The target is the bacterial small ribosomal subunit protein uS11: MAKGKKVKAKVKKKKKLHVPVGRLFVTSTYNNTVITLTDVDGNVLSWSSGGHIGYKGARKATAFSAQQAAEKLIDLALSQFQMKKLSIMSKGPGLGREPVIRSFQGSPIEVTSIKDVTPRPHNGTRDRSIKRK

The starting design is a 70-residue minibinder: SEEEFYEELEEMQEMFRGRPATEKLLRALRKRLRKLERKPEKGDDIQLLIEIIEIFIEIIEELIAEKENQ

Modelled complex:
Amino acid sequence: MAKGKKVKAKVKKKKKLHVPVGRLFVTSTYNNTVITLTDVDGNVLSWSSGGHIGYKGARKATAFSAQQAAEKLIDLALSQFQMKKLSIMSKGPGLGREPVIRSFQGSPIEVTSIKDVTPRPHNGTRDRSIKRK
Amino acid sequence: SEEEFYEELEEMQEMFRGRPATEKLLRALRKRLRKLERKPEKGDDIQLLIEIIEIFIEIIEELIAEKENQ
Repeated sequence: MAKGKKVKAKVKKKKKLHVPVGRLFVTSTYNNTVITLTDVDGNVLSWSSGGHIGYKGARKATAFSAQQAAEKLIDLALSQFQMKKLSIMSKGPGLGREPVIRSFQGSPIEVTSIKDVTPRPHNGTRDRSIKRK
Repeated sequence: SEEEFYEELEEMQEMFRGRPATEKLLRALRKRLRKLERKPEKGDDIQLLIEIIEIFIEIIEELIAEKENQ
């Protein structure tokens, strides 16, 4: 009789408390900013959104709400996952992209790359790209 | 209600915890999206949840595509 199995599947999942390298997906829309933290294999660790932080009223899409959502995930990444490095992929026209990126850049987590995949349909839209000034 | 909104967010976080980006997760997200879309009255909280789930679906689709390229 060799049925000495302990809790098998749950024990395996709990062993992943150390995620030194992760990925961050920043998706900003006109109404919200959603940030998603994953490991390198794409397993979702946690997420936050400006709408979550600023649920009441018109705060859900603000830069402040996005910054608050980012700070919440930074704390989580450091405290629960011991994360050291992070790559960022951002998408969308919303106001939350830059506050999120800046928050992570100012954190103890090393941002190894920032990839902006925002679509650029310049065929019918004419403006000078607003460079940082 | 505010409590229902936070309960839904918490359930979504539990849905993701420790789950790989797979077709199974994608189907679960789409099922939840359809549930929210069928609600007869959609206040700002329900619309916000819908937007969040739609964004997750896009992210999971991209992650699945990345894994299939490996």

The site is a sheet on the target carrying Phe25, Val34, Val44 and Trp47, plus nearby loops. The binder's first and third helices lie against it. Every structure and effect on binding here is a computational prediction, not a measurement.

Each mutant is made from the incumbent, the best design so far, and its edits are kept only if it takes that place. Residues below are the binder's unless marked as the target's.

Q: Arg17 grazes target Val44, Leu45 and Gln80, and Leu63 rests on target Phe25 and Gly42. Do p.Arg17Ser and p.Leu63Ile improve binding?

A: Yes, predicted binding goes up, and this becomes the incumbent. Ile63 keeps the same partners, while Arg19 gains a backbone hydrogen bond with target Val44. A smaller loop residue may let the backbones approach.

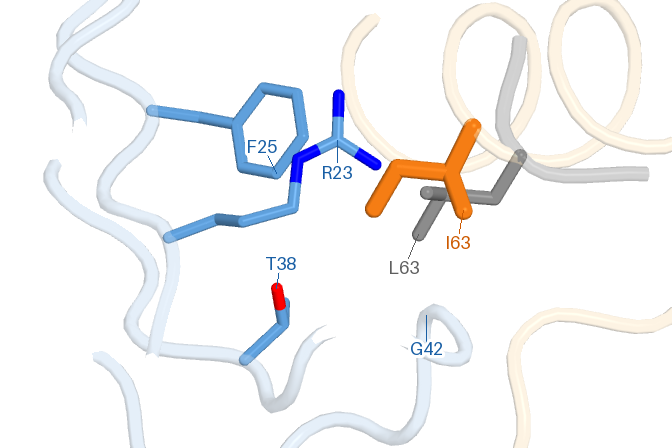
p.Leu63Ile near target Phe25 and Gly42, with the old side chain gray, the new orange and target residues blue. Throughout, dashed lines are the polar contacts of just the one model drawn; the text follows the consensus of the predictions, so the two can differ.

Q: Tyr6 hydrogen-bonds to target His52, Phe56 lies against target Thr36 and Trp47, and Ile60 brushes target Val44. After p.Tyr6Arg, p.Phe56Tyr and p.Ile60Met, does the binder attach better?

A: No, it is predicted to attach far less well. No reliable pose emerges, so contacts cannot explain why.

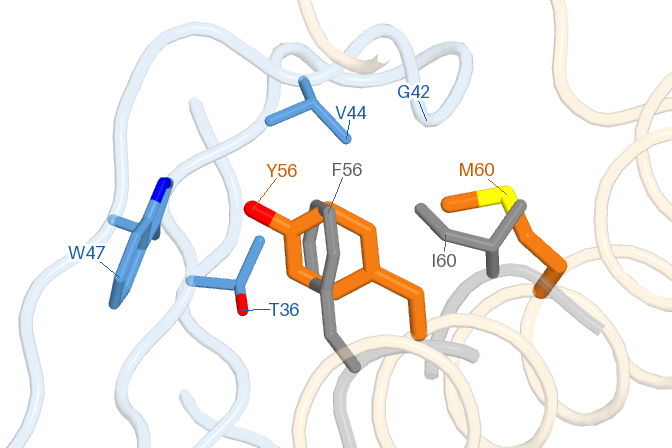
p.Phe56Tyr and p.Ile60Met near target Thr36, Val44 and Trp47.

Q: In the third helix, Leu48 meets target Gly51 and Tyr55, and Glu51 hydrogen-bonds to target Thr29. Would p.Leu48Phe and p.Glu51Asp compromise the hold?

A: Yes, the modelled hold weakens. Phe48 finds target Asn32 and Lys60, but Asp51 loses the hydrogen bond, perhaps because it is too short.

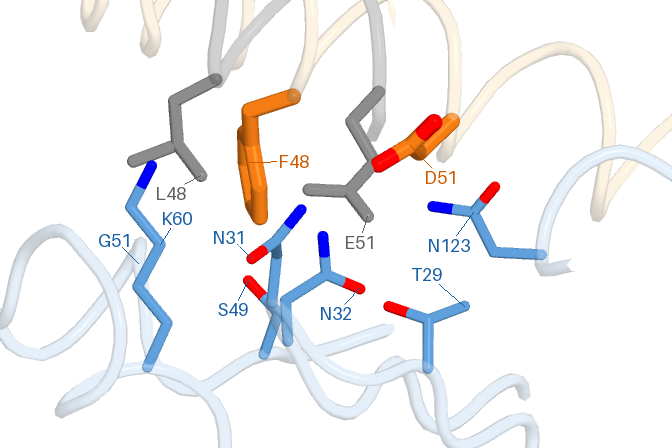
p.Leu48Phe and p.Glu51Asp near target Thr29, Asn32 and Gly51.

Q: In the first helix, Glu2 touches target Tyr55, and Gln13 hydrogen-bonds to target Trp47. Do p.Glu2Phe and p.Gln13Glu make the binder stick better?

A: No, predicted binding worsens. Phe2 adds target Lys56, but Glu13 loses the bond. Glutamate's side chain cannot donate a hydrogen bond, which may matter here.

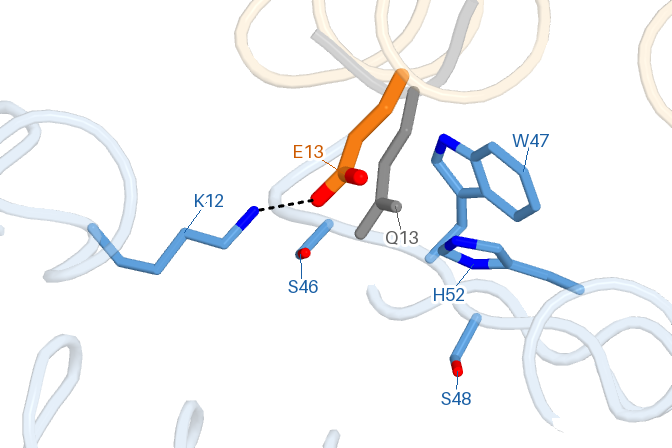
p.Gln13Glu near target Ser46 and Trp47.

Q: Arg19 and Ala21 bond backbone to backbone with target Val44 and Gly42, respectively. How would you describe the impact of p.Arg19His and p.Ala21Val?

A: Strongly negative, by prediction. Both bonds disappear, as does Gly18's with target Val44. The new side chains may disturb the short strand's alignment.

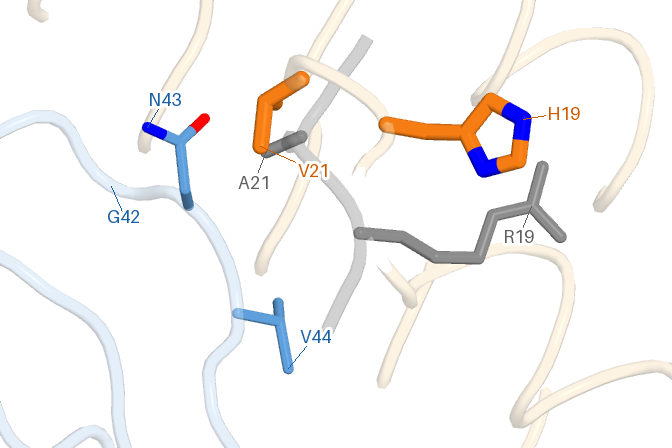
p.Arg19His and p.Ala21Val near target Gly42, Asn43 and Val44.

Q: Phe56 covers target Thr36 and Trp47, and Glu62 just reaches target Lys91. Do p.Phe56Trp and p.Glu62Val improve binding?

A: No, computed binding is worse. Val62 meets target Met89, but Trp56 loses target Thr36 and the binder shifts. The larger ring may fit poorly.

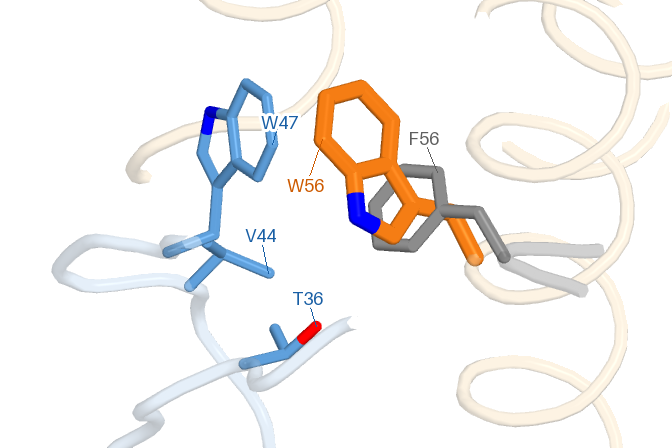
p.Phe56Trp near target Thr36 and Trp47.

Q: Ile52 contacts target Asn32, Trp47 and Ser49; Ile55 contacts target Thr27, Thr29 and Val34; Glu66 pairs with target Arg23. After p.Ile52Leu, p.Ile55Asp and p.Glu66Leu, does the binder attach better?

A: No, predicted attachment is far poorer. Leu52 keeps only target Ser49, Asp55 only target Val34, and Leu66 trades a salt bridge for target Phe25. Placing a charge against valine is probably costly too.

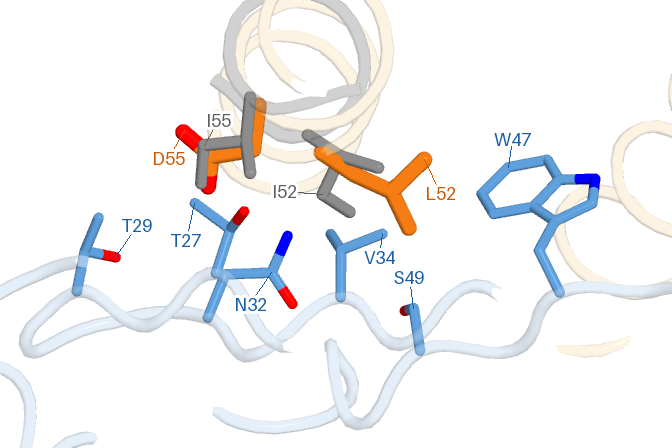
p.Ile52Leu and p.Ile55Asp near target Val34, Trp47 and Ser49.

Q: Phe5 leans on target His52 and Tyr55, and Met12 on target Trp47. Would p.Phe5Tyr and p.Met12Val compromise the hold?

A: Yes, it is expected to loosen. Tyr5 hydrogen-bonds to target His52, but Val12 has no lasting contact, plausibly lacking methionine's reach.

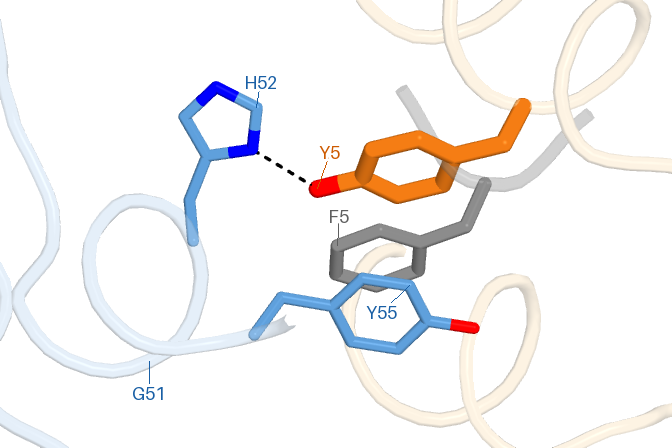
p.Phe5Tyr near target His52 and Tyr55.

Q: Gln13 bonds to target Trp47, and Glu62 skims target Lys91. Do p.Gln13Met and p.Glu62Lys make the binder stick better?

A: No, predicted binding stays roughly level, and the incumbent stands. In a different pose, Met13 lies on target Thr36, Val44 and Trp47, while Lys62 nears target Lys115. Added packing may offset repulsion and the lost bond.

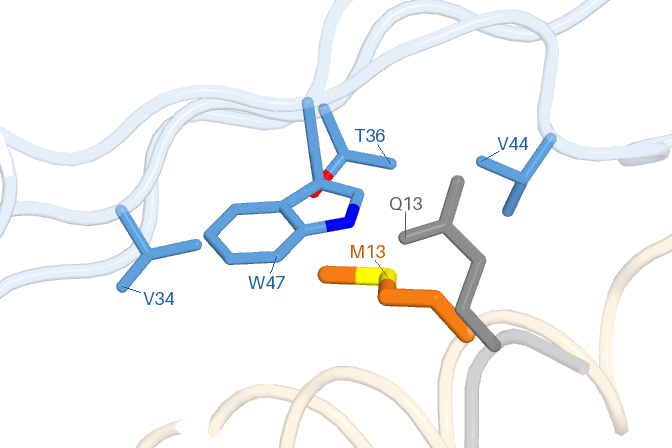
p.Gln13Met near target Thr36, Val44 and Trp47, with the old binder overlaid on the new pose.

Q: Tyr6 bonds to target His52's backbone, Met12 touches target Trp47, and Ile53 has no stable target partner. What is the impact of p.Tyr6Asn, p.Met12Tyr and p.Ile53Leu?

A: Positive, by prediction, giving a new incumbent. Tyr12 stays on target Trp47, Leu53 brushes it, and Asn6 only grazes target His52. Phe5 and Asp45 leave target Tyr55, so the contacts hardly explain the gain.

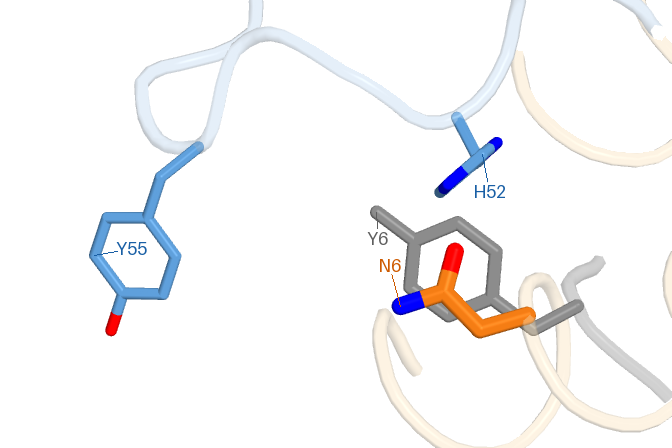
p.Tyr6Asn near target His52 and Tyr55.

Q: Glu10 has no stable target partner, and Ser17 lightly touches target Val44 through Trp47. Do p.Glu10Ala and p.Ser17Glu improve binding?

A: No, modelled binding falls. Glu17 settles on target Leu45, but the binder shifts, and Phe5 and Tyr12 lose contacts. This loop may prefer a small residue.

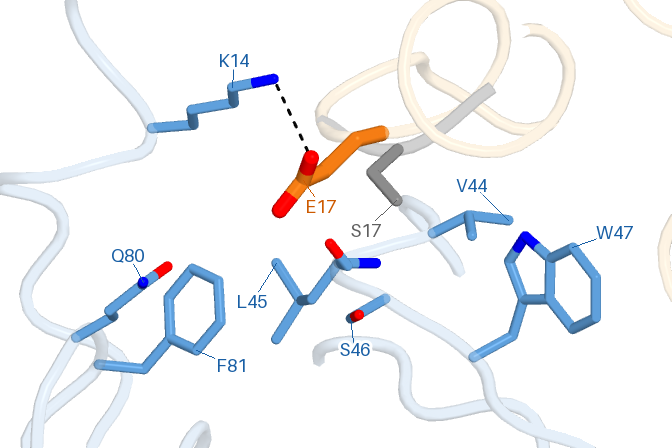
p.Ser17Glu near target Leu45 and Trp47.

Q: Tyr12 rests on target Trp47, and Gly18 pairs its backbone with target Val44 and Leu45. After p.Tyr12Met and p.Gly18Leu, does the binder attach better?

A: Yes, it is predicted to attach better, and both edits carry forward. Met12 keeps target Trp47. Leu18 preserves the pairing and nestles against target Leu45 and Phe81, probably burying nonpolar surface that glycine cannot cover.

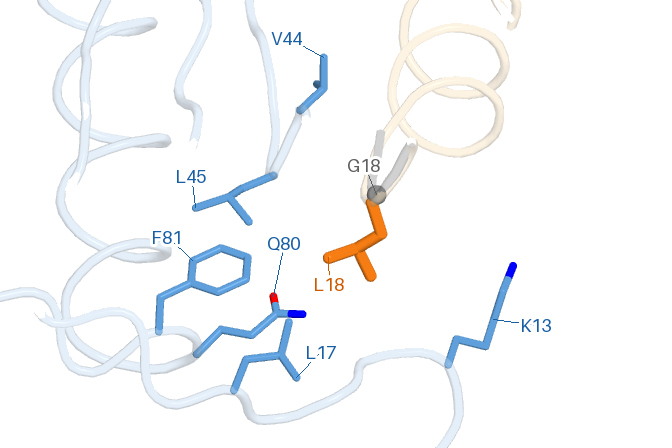
p.Gly18Leu near target Val44, Leu45 and Phe81.

Q: Asp45 now touches target Ile53, Phe56 spans target Thr36 and Trp47, and Glu62 forms a salt bridge with target Lys91. Would p.Asp45Asn, p.Phe56Leu and p.Glu62Thr compromise the hold?

A: Yes, the computed hold weakens. Asn45 and Thr62 disengage, and Leu56 keeps only target Trp47. Any of these losses could contribute.

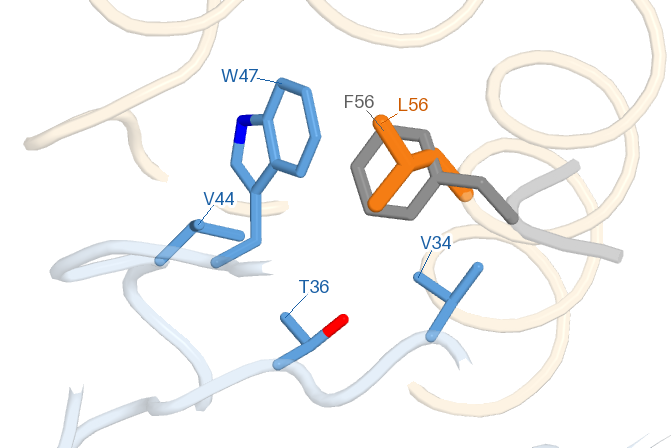
p.Phe56Leu near target Thr36 and Trp47.

Q: Asp45 meets target Ile53, and Ile59 sits on target Phe25, Thr27 and Thr36. Do p.Asp45Tyr and p.Ile59Thr make the binder stick better?

A: No, predicted binding is about the same, so neither is kept. Tyr45 grazes target Ile53. Thr59 retains target Phe25 and Thr36, perhaps because it branches like isoleucine.

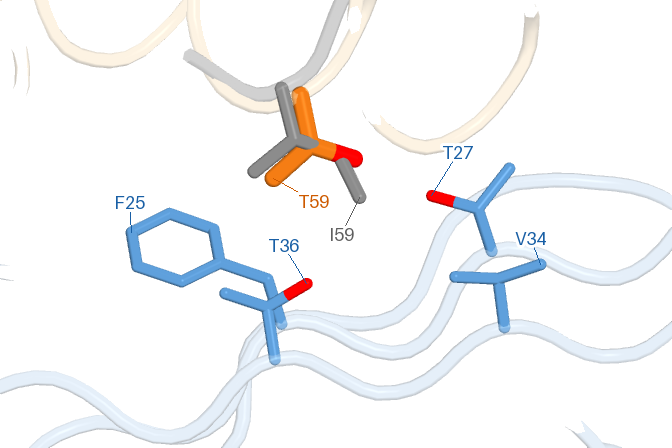
p.Ile59Thr near target Phe25, Thr27 and Thr36.

Q: Glu2 contacts target Ile53, and Phe16 lies against target Trp47. How would you describe the impact of p.Glu2Val and p.Phe16Val?

A: Strongly negative, as modelled. Val2 finds target Tyr55 and Val16 touches target Val44 and Trp47, but the binder moves, and Leu18 and Glu51 lose hydrogen bonds. Phe16's ring may brace the pose.

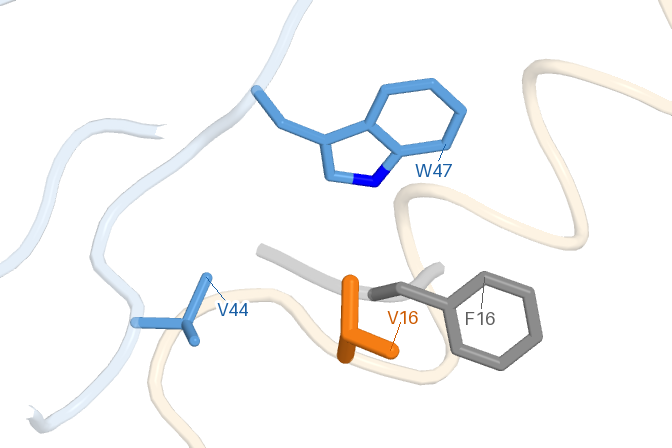
p.Phe16Val near target Val44 and Trp47.

Q: Ser17 skims target Val44 through Trp47, and Glu51 hydrogen-bonds to target Asn32. Do p.Ser17Asn and p.Glu51Arg improve binding?

A: No, predicted binding is far worse. Asn17 gains hydrogen bonds to target Ser46 and Trp47, while Arg51 loses the one to target Asn32. The charge reversal may outweigh the new bonds.

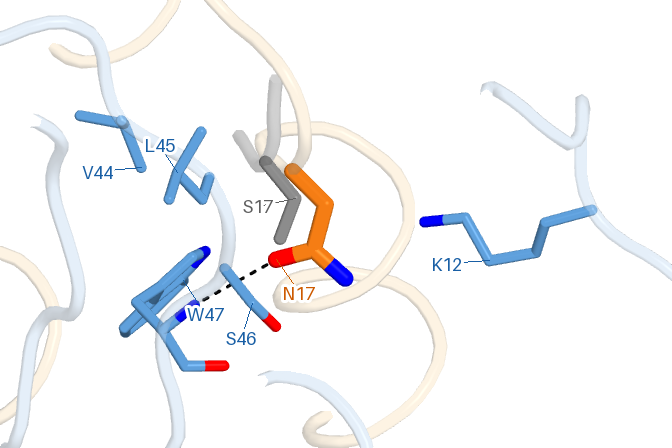
p.Ser17Asn near target Ser46 and Trp47.

Q: Phe56 covers target Thr36 and Trp47, and Ile63 covers target Phe25 and Gly42. After p.Phe56Arg and p.Ile63Ala, does the binder attach better?

A: No, it is expected to attach far less well. Arg56 swaps target Thr36 for Val44, Ala63 loses target Phe25, and strand pairing frays as the binder shifts. Charge and lost bulk probably both suit this largely nonpolar face poorly.

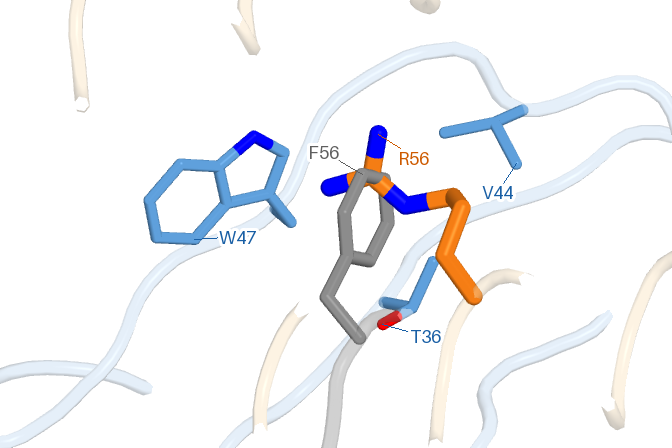
p.Phe56Arg near target Thr36, Val44 and Trp47.

Q: Met12 rests on target Trp47, and Ala21 brushes target Gly42 and Asn43. Would p.Met12Asp and p.Ala21Lys compromise the hold?

A: Yes, the predicted hold weakens greatly. Neither new residue maintains contact, and the pose moves. Short, charged aspartate is presumably a poor partner for tryptophan's ring.

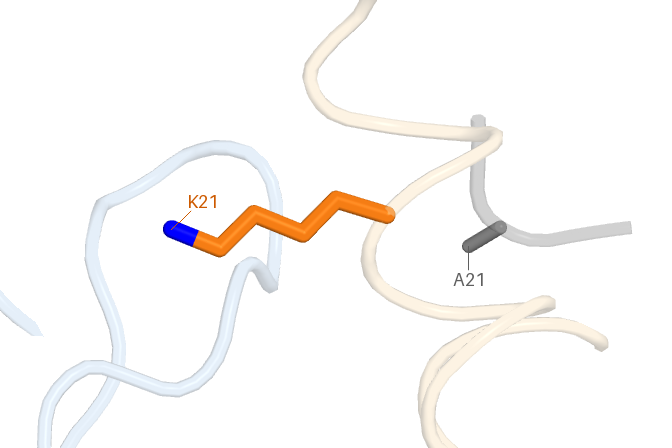
p.Ala21Lys, with the old binder overlaid on the new pose and no target residue near enough to draw.

Q: Ile59 touches target Phe25, Thr27 and Thr36, and Glu62 pairs with target Lys91. What is the impact of p.Ile59Thr and p.Glu62Arg?

A: Positive, by prediction, and this becomes the incumbent. Thr59 keeps target Phe25 and Thr36, while Arg62 hydrogen-bonds to target Thr27. Arg62 also lies near the like-charged target Lys91, whose salt bridge with Glu58 may ease the repulsion. Thr59's earlier appearance in a neutral mutant hints that Arg62 helps, but neither edit is tested alone.

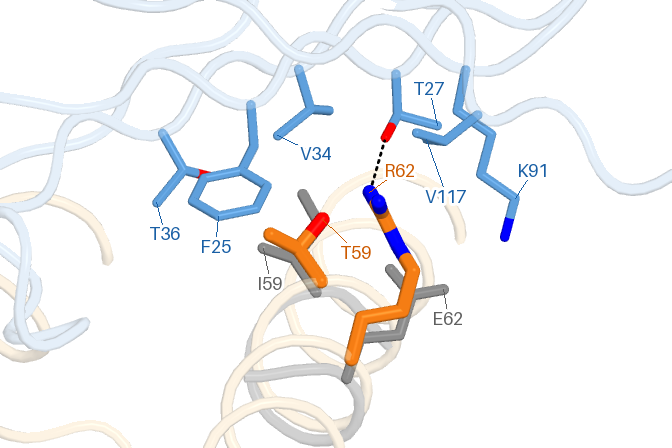
p.Ile59Thr and p.Glu62Arg near target Phe25, Thr27, Thr36 and Lys91.

This last mutant is the best overall, predicted to bind far better than the start. It carries p.Tyr6Asn, p.Arg17Ser, p.Gly18Leu, p.Ile53Leu, p.Ile59Thr, p.Glu62Arg and p.Leu63Ile: SEEEFNEELEEMQEMFSLRPATEKLLRALRKRLRKLERKPEKGDDIQLLIEILEIFIETIERIIAEKENQ

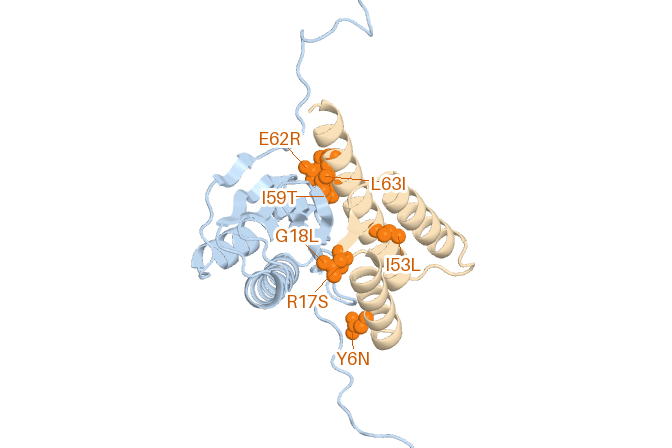
The final complex, with the target pale blue, the binder pale orange and side chains changed from the start as orange spheres.

What does this target want? Every mutant combines edits, so preferences at single positions are inferences. The predictions favor surrounding target Trp47 with a long or aromatic residue at 12, glutamine at 13, isoleucine at 52, and phenylalanines at 16 and 56. They favor a strand at 18 and 19 paired with target Val44 and Leu45, with a small serine before it, alanine at 21, and Leu18 reaching target Phe81.

Along the third helix, they favor branched, uncharged side chains at 55, 59 and 63 over the target's sheet. Long polar residues border these: Glu51 for target Thr29 and Asn32, Arg62 for target Thr27, and Glu66 for target Arg23. They disfavor charge at 12, 55 or 56, shrinking 12 or 16, replacing Glu51 or Phe56, and gaining a local contact at the expense of backbone pairing.